User: The target is ribosome-binding factor A from Bacteria division WOR-3.

Target sequence: MQYRERRVADAIRDIVADIILTKIADPGVGFVTVTRCSLSRDLRNATIYFSAMGDEEERQRSLAHLEHARGFIRHQLGLRLKMKFLPDIHFELDEILAQEQRIGKLLDELNPKPETEPQPGNEENN

Starting nanobody, numbered sequentially: EVQLVESGGGLVQPGGSLRLSCAASGSISSFYGLAWYRQAPGKGRELVAGIYSNGRTKYADSVKGRFTISRDNAKNTLYLQMNSLRPEDTAVYYCAFWRHRASRGLTYQYWGQGTLVTVSS

In silico complex, binder last:
Amino acid sequence: MQYRERRVADAIRDIVADIILTKIADPGVGFVTVTRCSLSRDLRNATIYFSAMGDEEERQRSLAHLEHARGFIRHQLGLRLKMKFLPDIHFELDEILAQEQRIGKLLDELNPKPETEPQPGNEENN
Amino acid sequence: EVQLVESGGGLVQPGGSLRLSCAASGSISSFYGLAWYRQAPGKGRELVAGIYSNGRTKYADSVKGRFTISRDNAKNTLYLQMNSLRPEDTAVYYCAFWRHRASRGLTYQYWGQGTLVTVSS
């Protein structure tokens, strides 16, 4: 991903996370967190990856409800993000995050730490 | 690793109150979100209430105005104050915590074992 695409994707990730937290009242979304955003090279499609609390059925319900709210979320994104083209947004459960969670748990067991630096967005370091 | 232990469940009459506690084995101040879920017999698990690190709360419509989620960082404890209890609130209640770890935006979910709440006349 080129520098501009990464910056835009990070902005979309952070803005969409805030919209879900502050503007979405649908209880069917459940308790979710946006983990990353993948933006197409032409900047017209953005995939918002998220993690949802619960088992597989609960996670699929969260996905369905977020997809249903896609138009509203895109509208709210457009109020904050000034781009030549506002990307269409799509939601996916973060399957890569599940694999990295196992690795991260191992690393935490070997070297558990409190956070040490001011965070950009919702990242933690270790 | 963080361990979570719920307490405060029991048998109570309709209209009564209970306070659930979820004690964590470590600091809760670094968690992205803390929540209570419940599962009634024969039903799926559902979110009851959540509190995010920025202080915002979220409640299921069925419990708004009756339940209050709160946290005490000094005691590393999450609470659910349950008022005006109804028979349909009968369920096993679970606490659940989300932690973001540094590198790569990793998220961990921690769940307690559950505490039974029975609302029956």
């Amino acid at each position: 991903m080129q520098y501009r695409e990464r910056r835009v994707a990070d902005a979309i990730r952070d803005i969409v996370a805030d919209i879900i937290l502050t503007k979405i009242a649908d209880p069917g979304v459940g308790f979710v967190t946006v983990t990353r955003c993948s933006l197409s090279r032409d900047l017209r499609n953005a995939t918002i990856y998220f993690s949802a609390m619960g088992d597989e059925e609960e996670r699929q319900r969260s996905l369905a409800h977020l997809e249903h709210a896609r138009g509203f979320i895109r509208h709210q994104l457009g109020l904050r993000l000034k781009m030549k083209f506002l990307p269409d947004i799509h939601f996916e459960l973060d399957e890569i995050l599940a694999q990295e969670q196992r690795i991260g748990k191992l690393l935490d067991e070997l070297n558990p730490k409190p956070e040490t630096e001011p965070q950009p967005g919702n990242e933690e370091n270790n | 690793e963080v361990q979570l232990v719920e307490s405060g469940g029991g048998l109570v009459q309709p209209g009564g109150s209970l306070r659930l506690s979820c004690a964590a084995s470590g600091s809760i101040s670094s968690f992205y979100g803390l929540a209570w879920y419940r599962q009634a017999p024969g039903k799926g698990r559902e979110l009851v209430a959540g509190i995010y690190s920025n202080g915002r709360t979220k409640y299921a419509d069925s419990v708004k105005g009756r339940f209050t989620i709160s946290r005490d960082n000094a005691k590393n404890t999450l609470y659910l104050q349950m008022n005006s209890l109804r028979p349909e609130d009968t369920a096993v209640y679970y606490c659940a915590f989300w932690r973001h770890r540094a590198s790569r935006g990793l998220t961990y979910q921690y769940w307690g074992q559950g505490t039974l709440v029975t609302v029956s006349s």

Advisor: All structures and binding outcomes here are computational estimates, and none has been measured.

User: With the starting nanobody as the template, what does p.Gly50Asp + p.Tyr108Leu do?

Advisor: The predicted effect is negative. CDR2 gains an acid and CDR3 loses an aromatic ring, but neither template nor variant docks reliably, so contacts cannot explain the result.

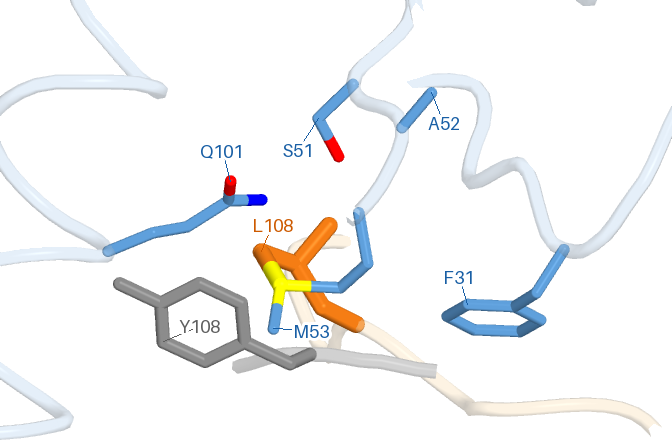
The p.Tyr108Leu edit near target Phe31 and Met53, with the old binder overlaid on the new pose (old side chain gray, new orange, target residues blue). The close-ups each come from a single predicted structure, whose polar contacts are dashed; the description keeps to bonds found in a majority of the models.

User: What about p.Gly33Pro + p.Tyr52Trp + p.Ala102Pro?

Advisor: The modelled interaction gets weaker. Prolines restrict the backbone in CDR1 and CDR3, and the CDR2 ring grows, but the binding position remains uncertain.

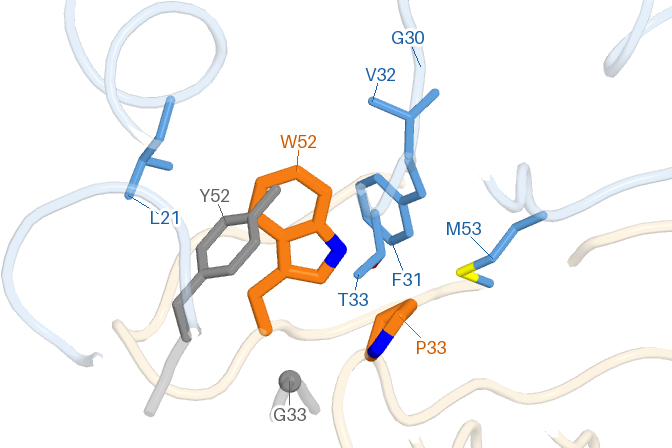
The p.Tyr52Trp and p.Gly33Pro edits with target Phe31, Val32 and Thr33.

User: And p.Trp98Phe + p.Arg104His?

Advisor: This pair is computed to be unfavorable. CDR3 gets a smaller ring and loses a positive charge, with no dependable contacts to show which matters.

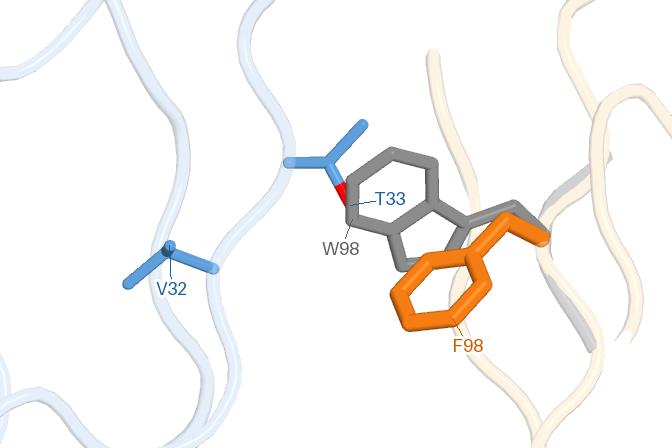
The p.Trp98Phe edit with target Val32 and Thr33, the old binder overlaid on the new pose.

User: How does p.Gly33Pro + p.Arg56Ala fare?

Advisor: It is expected to be a weaker binder. It stiffens CDR1 and removes a long, charged side chain from CDR2, and its placement is still unresolved.

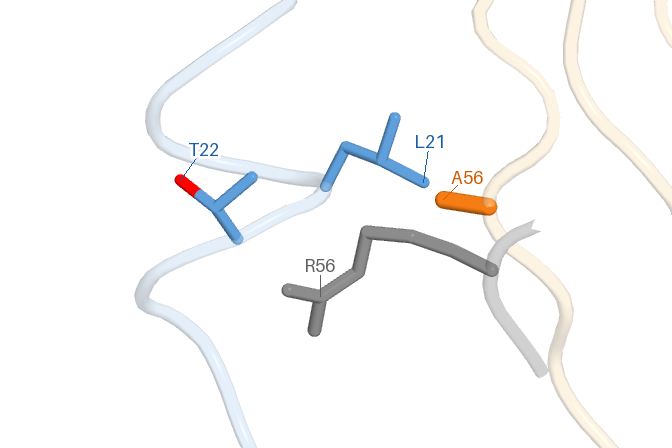
The p.Arg56Ala edit with target Leu21 and Thr22.

User: What happens with p.Phe97Met + p.Tyr108Pro?

Advisor: The predicted effect is negative. Two CDR3 aromatics give way to a flexible chain and a rigid proline, and no credible interface emerges.

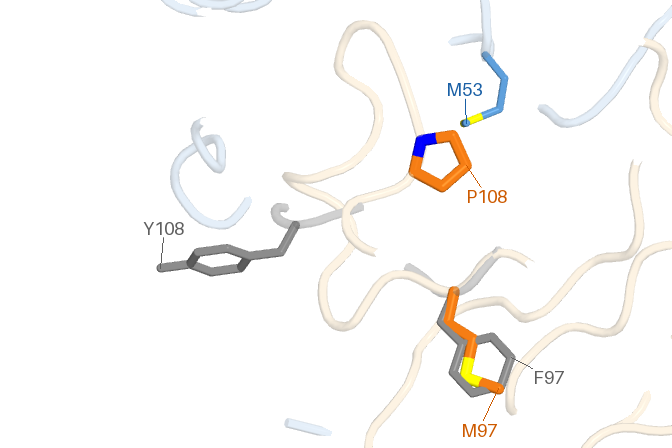
The p.Tyr108Pro and p.Phe97Met edits with target Met53, the old binder overlaid on the new pose.

User: And p.Gly105Lys + p.Tyr108Pro?

Advisor: The modelled interaction again weakens. Both edits could limit the shapes CDR3 adopts, though the docking is too uncertain to confirm that.

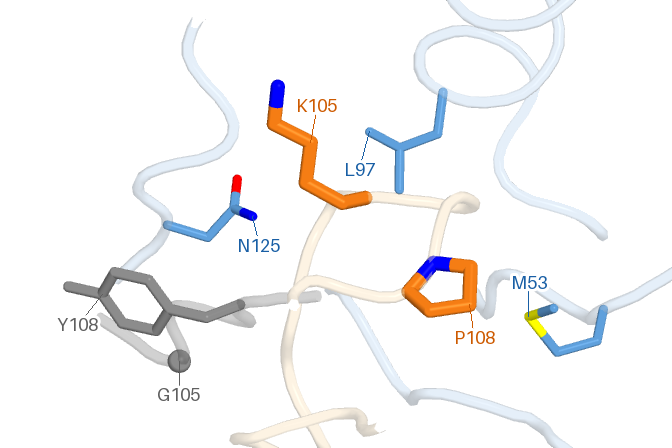
The p.Tyr108Pro and p.Gly105Lys edits with target Met53, Leu97 and Asn125, the old binder overlaid on the new pose.

User: What about p.Gly33Glu + p.Phe97Pro + p.Arg101His?

Advisor: The combination is computed to be unfavorable. It makes the binder more acidic and puts proline at the base of CDR3, with no trustworthy pose to interpret.

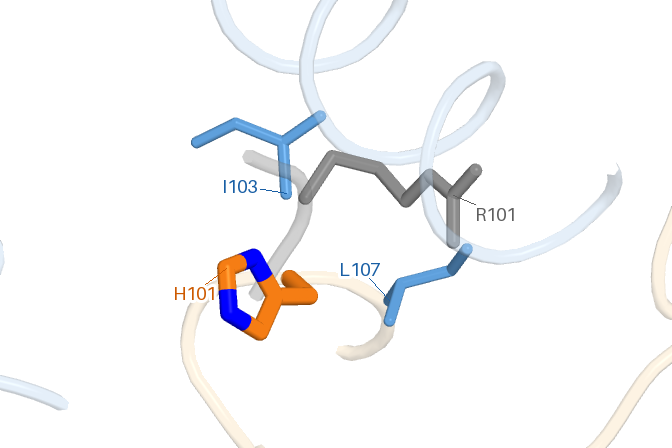
The p.Arg101His edit with target Ile103 and Leu107, the old binder overlaid on the new pose.

User: What does p.Gly33Asn + p.Tyr52Val do?

Advisor: A weaker binder is expected. CDR1 gains an amide while CDR2 loses a ring, and their effects cannot be separated in this unsettled complex.

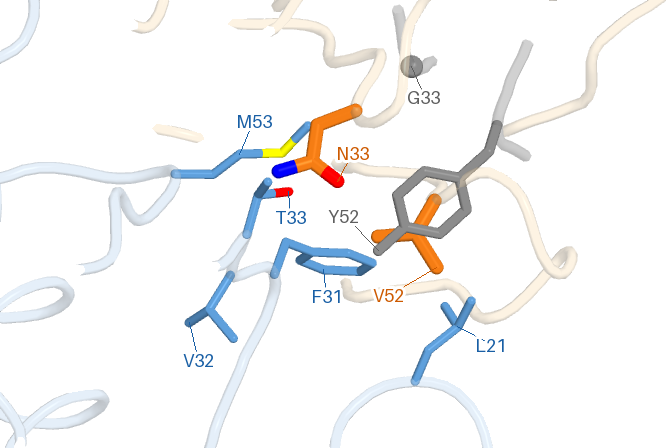
The p.Tyr52Val and p.Gly33Asn edits with target Phe31, Val32 and Thr33.

User: And p.Tyr52Asn + p.Tyr108Pro?

Advisor: The predicted effect is negative. Removing these tyrosines from CDR2 and CDR3 leaves the docking ambiguous, so the starting nanobody remains the template.

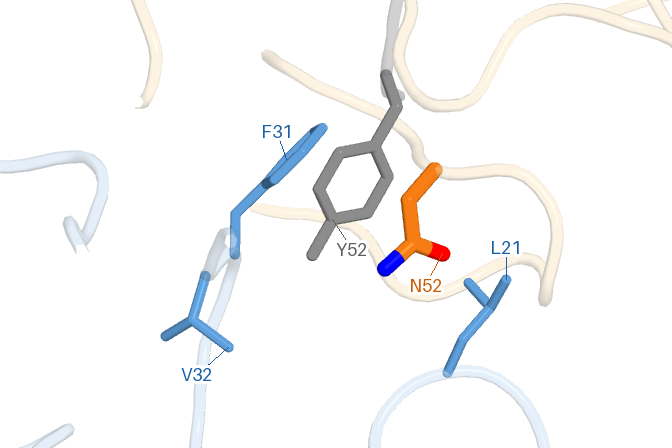
The p.Tyr52Asn edit with target Leu21, Phe31 and Val32.

User: How does p.Thr107Tyr + p.Tyr108Phe fare?

Advisor: The modelled interaction gets stronger, and this variant becomes the template. Where there was no reliable pose, CDR3 now has defined contacts. Binder Tyr107 rests against target strand residues Thr35 and Ser51 and loop residue Glu95, while binder Phe108 meets target Ala98.

Tyrosine offers a broader surface than threonine, and phenylalanine has no hydroxyl to bury. Either could help, but neither edit is tested alone.

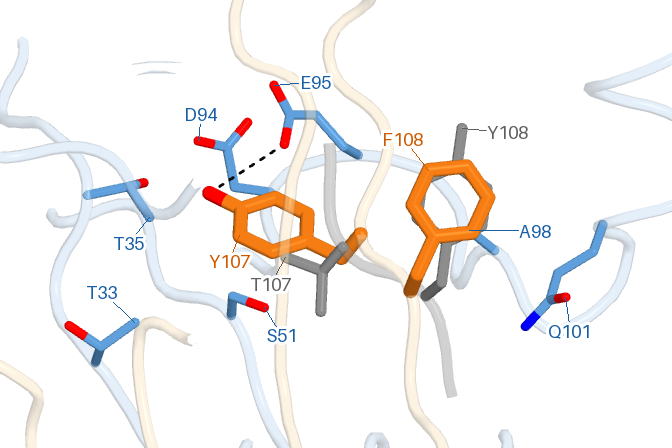
The p.Thr107Tyr and p.Tyr108Phe edits with target Thr35, Ser51, Glu95 and Ala98.

User: On that template, what does p.Gly33Asn + p.Trp98Met + p.Gly105Phe do?

Advisor: The predicted effect is strongly positive, making this the new template. In CDR1, Gly33 only grazed target Phe31, whereas Asn33 lies against it and hydrogen-bonds to target Thr33. In CDR3, Trp98 spread across target residues 31 to 33 and 51 to 53, while the slimmer Met98 touches just Ser51 and Met53. Gly105 brushed target Glu95 and Ile96, but Phe105 leans on target Arg36.

The pose shifts, bringing binder Ala35 onto target Met53, and binder Tyr52 and His100 onto target Thr33. Removing the bulky tryptophan may let the surrounding residues settle closer, though the credit belongs to the set. Asn33 also appeared in an unfavorable variant alongside Val52, so its value may depend on its neighbors.

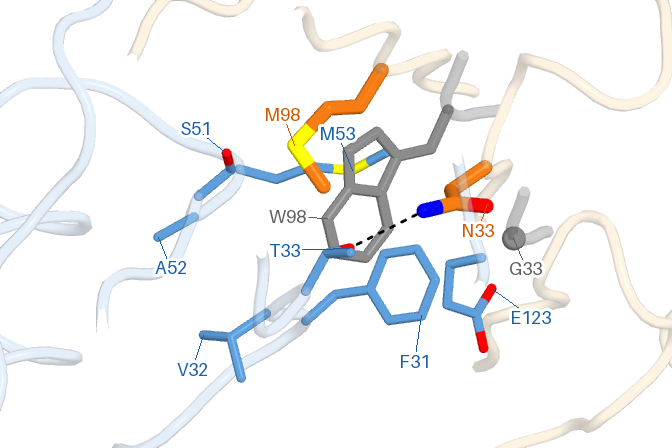
The p.Trp98Met and p.Gly33Asn edits with target Phe31, Thr33, Ser51 and Met53.

User: What about p.Phe31Asp + p.Ser53Asp?

Advisor: The modelled interaction is essentially unchanged, and the template stays. Binder Phe31 in CDR1 and Ser53 in CDR2 only skimmed the target's tail, Glu123 to Asn125, and neither aspartate finds a lasting partner, suggesting that these positions contribute little.

The pose also moves, separating binder His100, Arg101 and Leu106 from target Thr33, Asp108 and Leu97, respectively. The contacts do not explain why those losses cost so little.

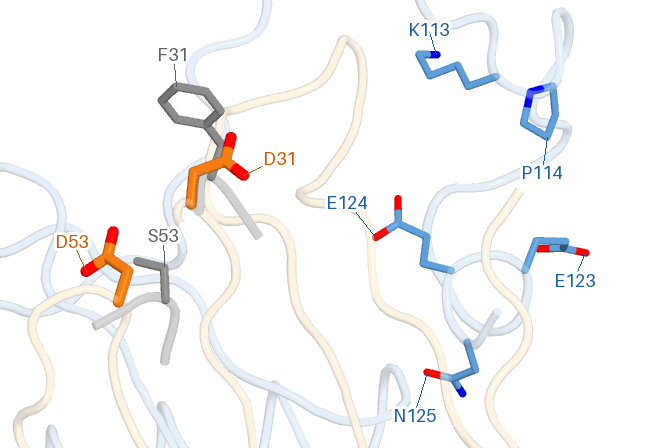
The p.Phe31Asp and p.Ser53Asp edits with target Glu123, Glu124 and Asn125.

User: And p.Tyr52Ala + p.Lys58Met + p.Phe97Trp?

Advisor: This is expected to be a much weaker binder, and it no longer docks reliably. In the template's CDR2, Tyr52 covers target Phe31 and Thr33 and hydrogen-bonds to the Val32 backbone. Binder Lys58 lies along target Leu21 and bonds to the Gly30 backbone. Neither alanine nor methionine can supply those side-chain hydrogen bonds.

Binder Phe97 in CDR3 had only a marginal contact with target Met53, but a larger tryptophan could disturb the loop's base. Any of these edits may contribute.

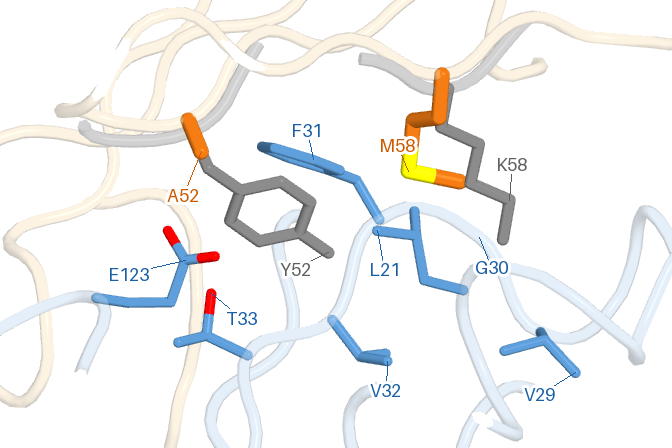
The p.Lys58Met and p.Tyr52Ala edits with target Leu21 and Gly30 to Thr33, the variant overlaid on the earlier pose.

User: What happens with p.Asn33Arg + p.Tyr52Ala?

Advisor: It is computed to be highly unfavorable, and the defined pose disappears. Binder Asn33 and Tyr52 both engaged target Phe31 and Thr33. Arginine may be too long for the asparagine's place, while alanine gives up the ring and hydroxyl. Every variant replacing Tyr52 has a negative predicted effect, which suggests that it matters, although each carries other edits.

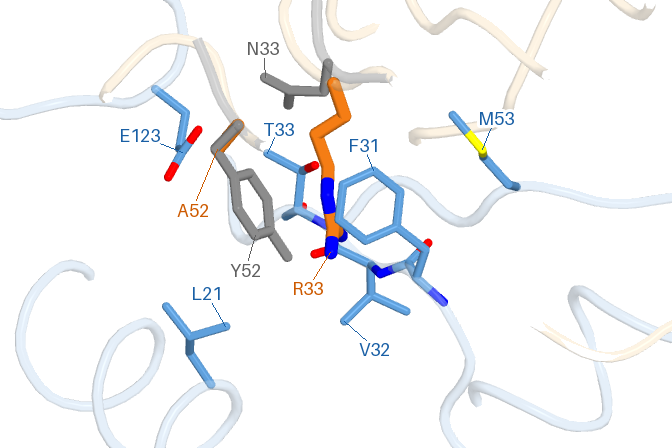
The p.Asn33Arg and p.Tyr52Ala edits with target Phe31, Val32 and Thr33, the variant overlaid on the earlier pose.

User: How does p.Arg56Lys + p.Phe105Ile fare?

Advisor: The modelled interaction gets much weaker. Lys56 in CDR2 keeps the arginine's contact with target Leu21 but loses its salt bridge to Asp18 on the same helix, so charge alone seems insufficient. Ile105 touches target Ile96 instead of Arg36, perhaps because it lacks a flat ring to lay against arginine.

Elsewhere, binder Tyr37 loses its hydrogen bond to the target Phe31 backbone, and binder Tyr52 and His100 leave target Thr33. Either edit could be responsible.

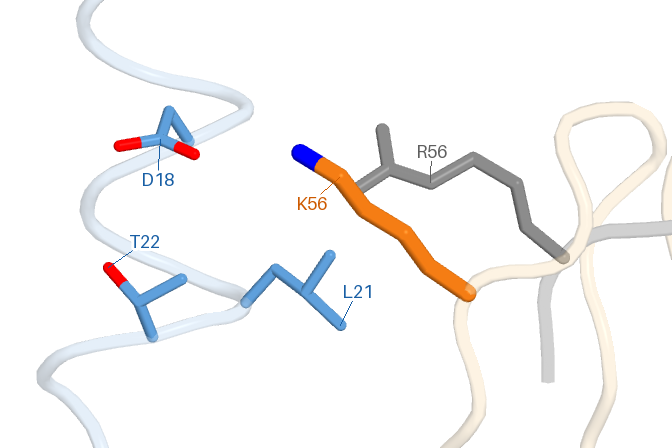
The p.Arg56Lys edit with target Asp18, Leu21 and Thr22.

User: And p.Phe105Asn + p.Tyr107Gly?

Advisor: The predicted effect is strongly negative, so the template is kept. Asn105 gives up target Arg36 and merely grazes Gln101. Binder Tyr107 had nestled among target Ser51, Asp94, Glu95 and Ile96, hydrogen-bonding to the Ala52 backbone and pairing its own backbone with Glu95 and Leu97. Gly107 holds no stable contact.

Glycine could still form backbone bonds, so the ring may be what holds this segment in place. The pose shifts too, parting binder Tyr52 from target Thr33 and binder Phe108 from target Gly104.

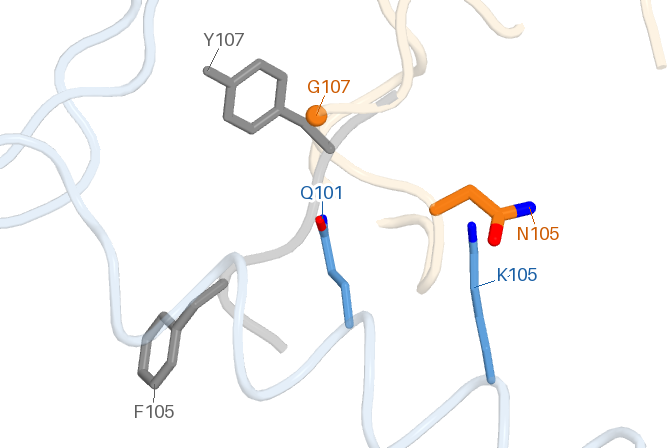
The p.Tyr107Gly and p.Phe105Asn edits with target Gln101 and Lys105, the old binder overlaid on the new pose.

User: Which design is best overall?

Advisor: The one carrying p.Gly33Asn + p.Trp98Met + p.Gly105Phe + p.Thr107Tyr + p.Tyr108Phe. It is expected to be a much stronger binder than the start, with a confidently modelled interface.

Its sequence is: EVQLVESGGGLVQPGGSLRLSCAASGSISSFYNLAWYRQAPGKGRELVAGIYSNGRTKYADSVKGRFTISRDNAKNTLYLQMNSLRPEDTAVYYCAFMRHRASRFLYFQYWGQGTLVTVSS

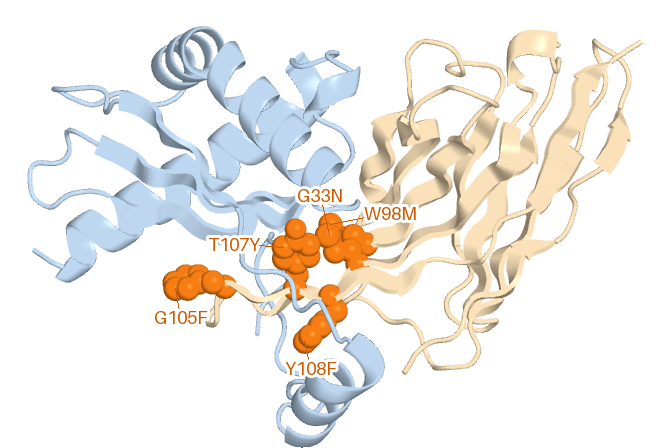
The whole final complex, with the target pale blue, the binder pale orange and side chains that differ from the start as orange spheres.

User: What does this target want from a binder?

Advisor: The predictions favor close coverage of target Phe31, Thr33 and Met53. Binder Asn33 and Tyr52 combine packing with hydrogen bonds there, Met98 supplies a flexible nonpolar chain, and framework Tyr37, Leu47 and Trp111 extend the contact surface.

In CDR3, they favor aromatics: Phe105 against target Arg36, Tyr107 between target Ser51 and the Asp94 to Leu97 loop, and Phe108 against target Leu97, Gly104 and Leu107. Around this core, binder Arg56 pairs with target Asp18, Arg45 with Glu58, and Arg99 and Arg101 with Asp108, while binder Lys58 bonds to the target Gly30 backbone.

They disfavor variants that strip the rings from binder positions 52, 105 or 107, replace Arg56, or introduce the prolines tried here. Because the edits always come in groups, these preferences are inferences about combinations and remain uncertain for any single residue.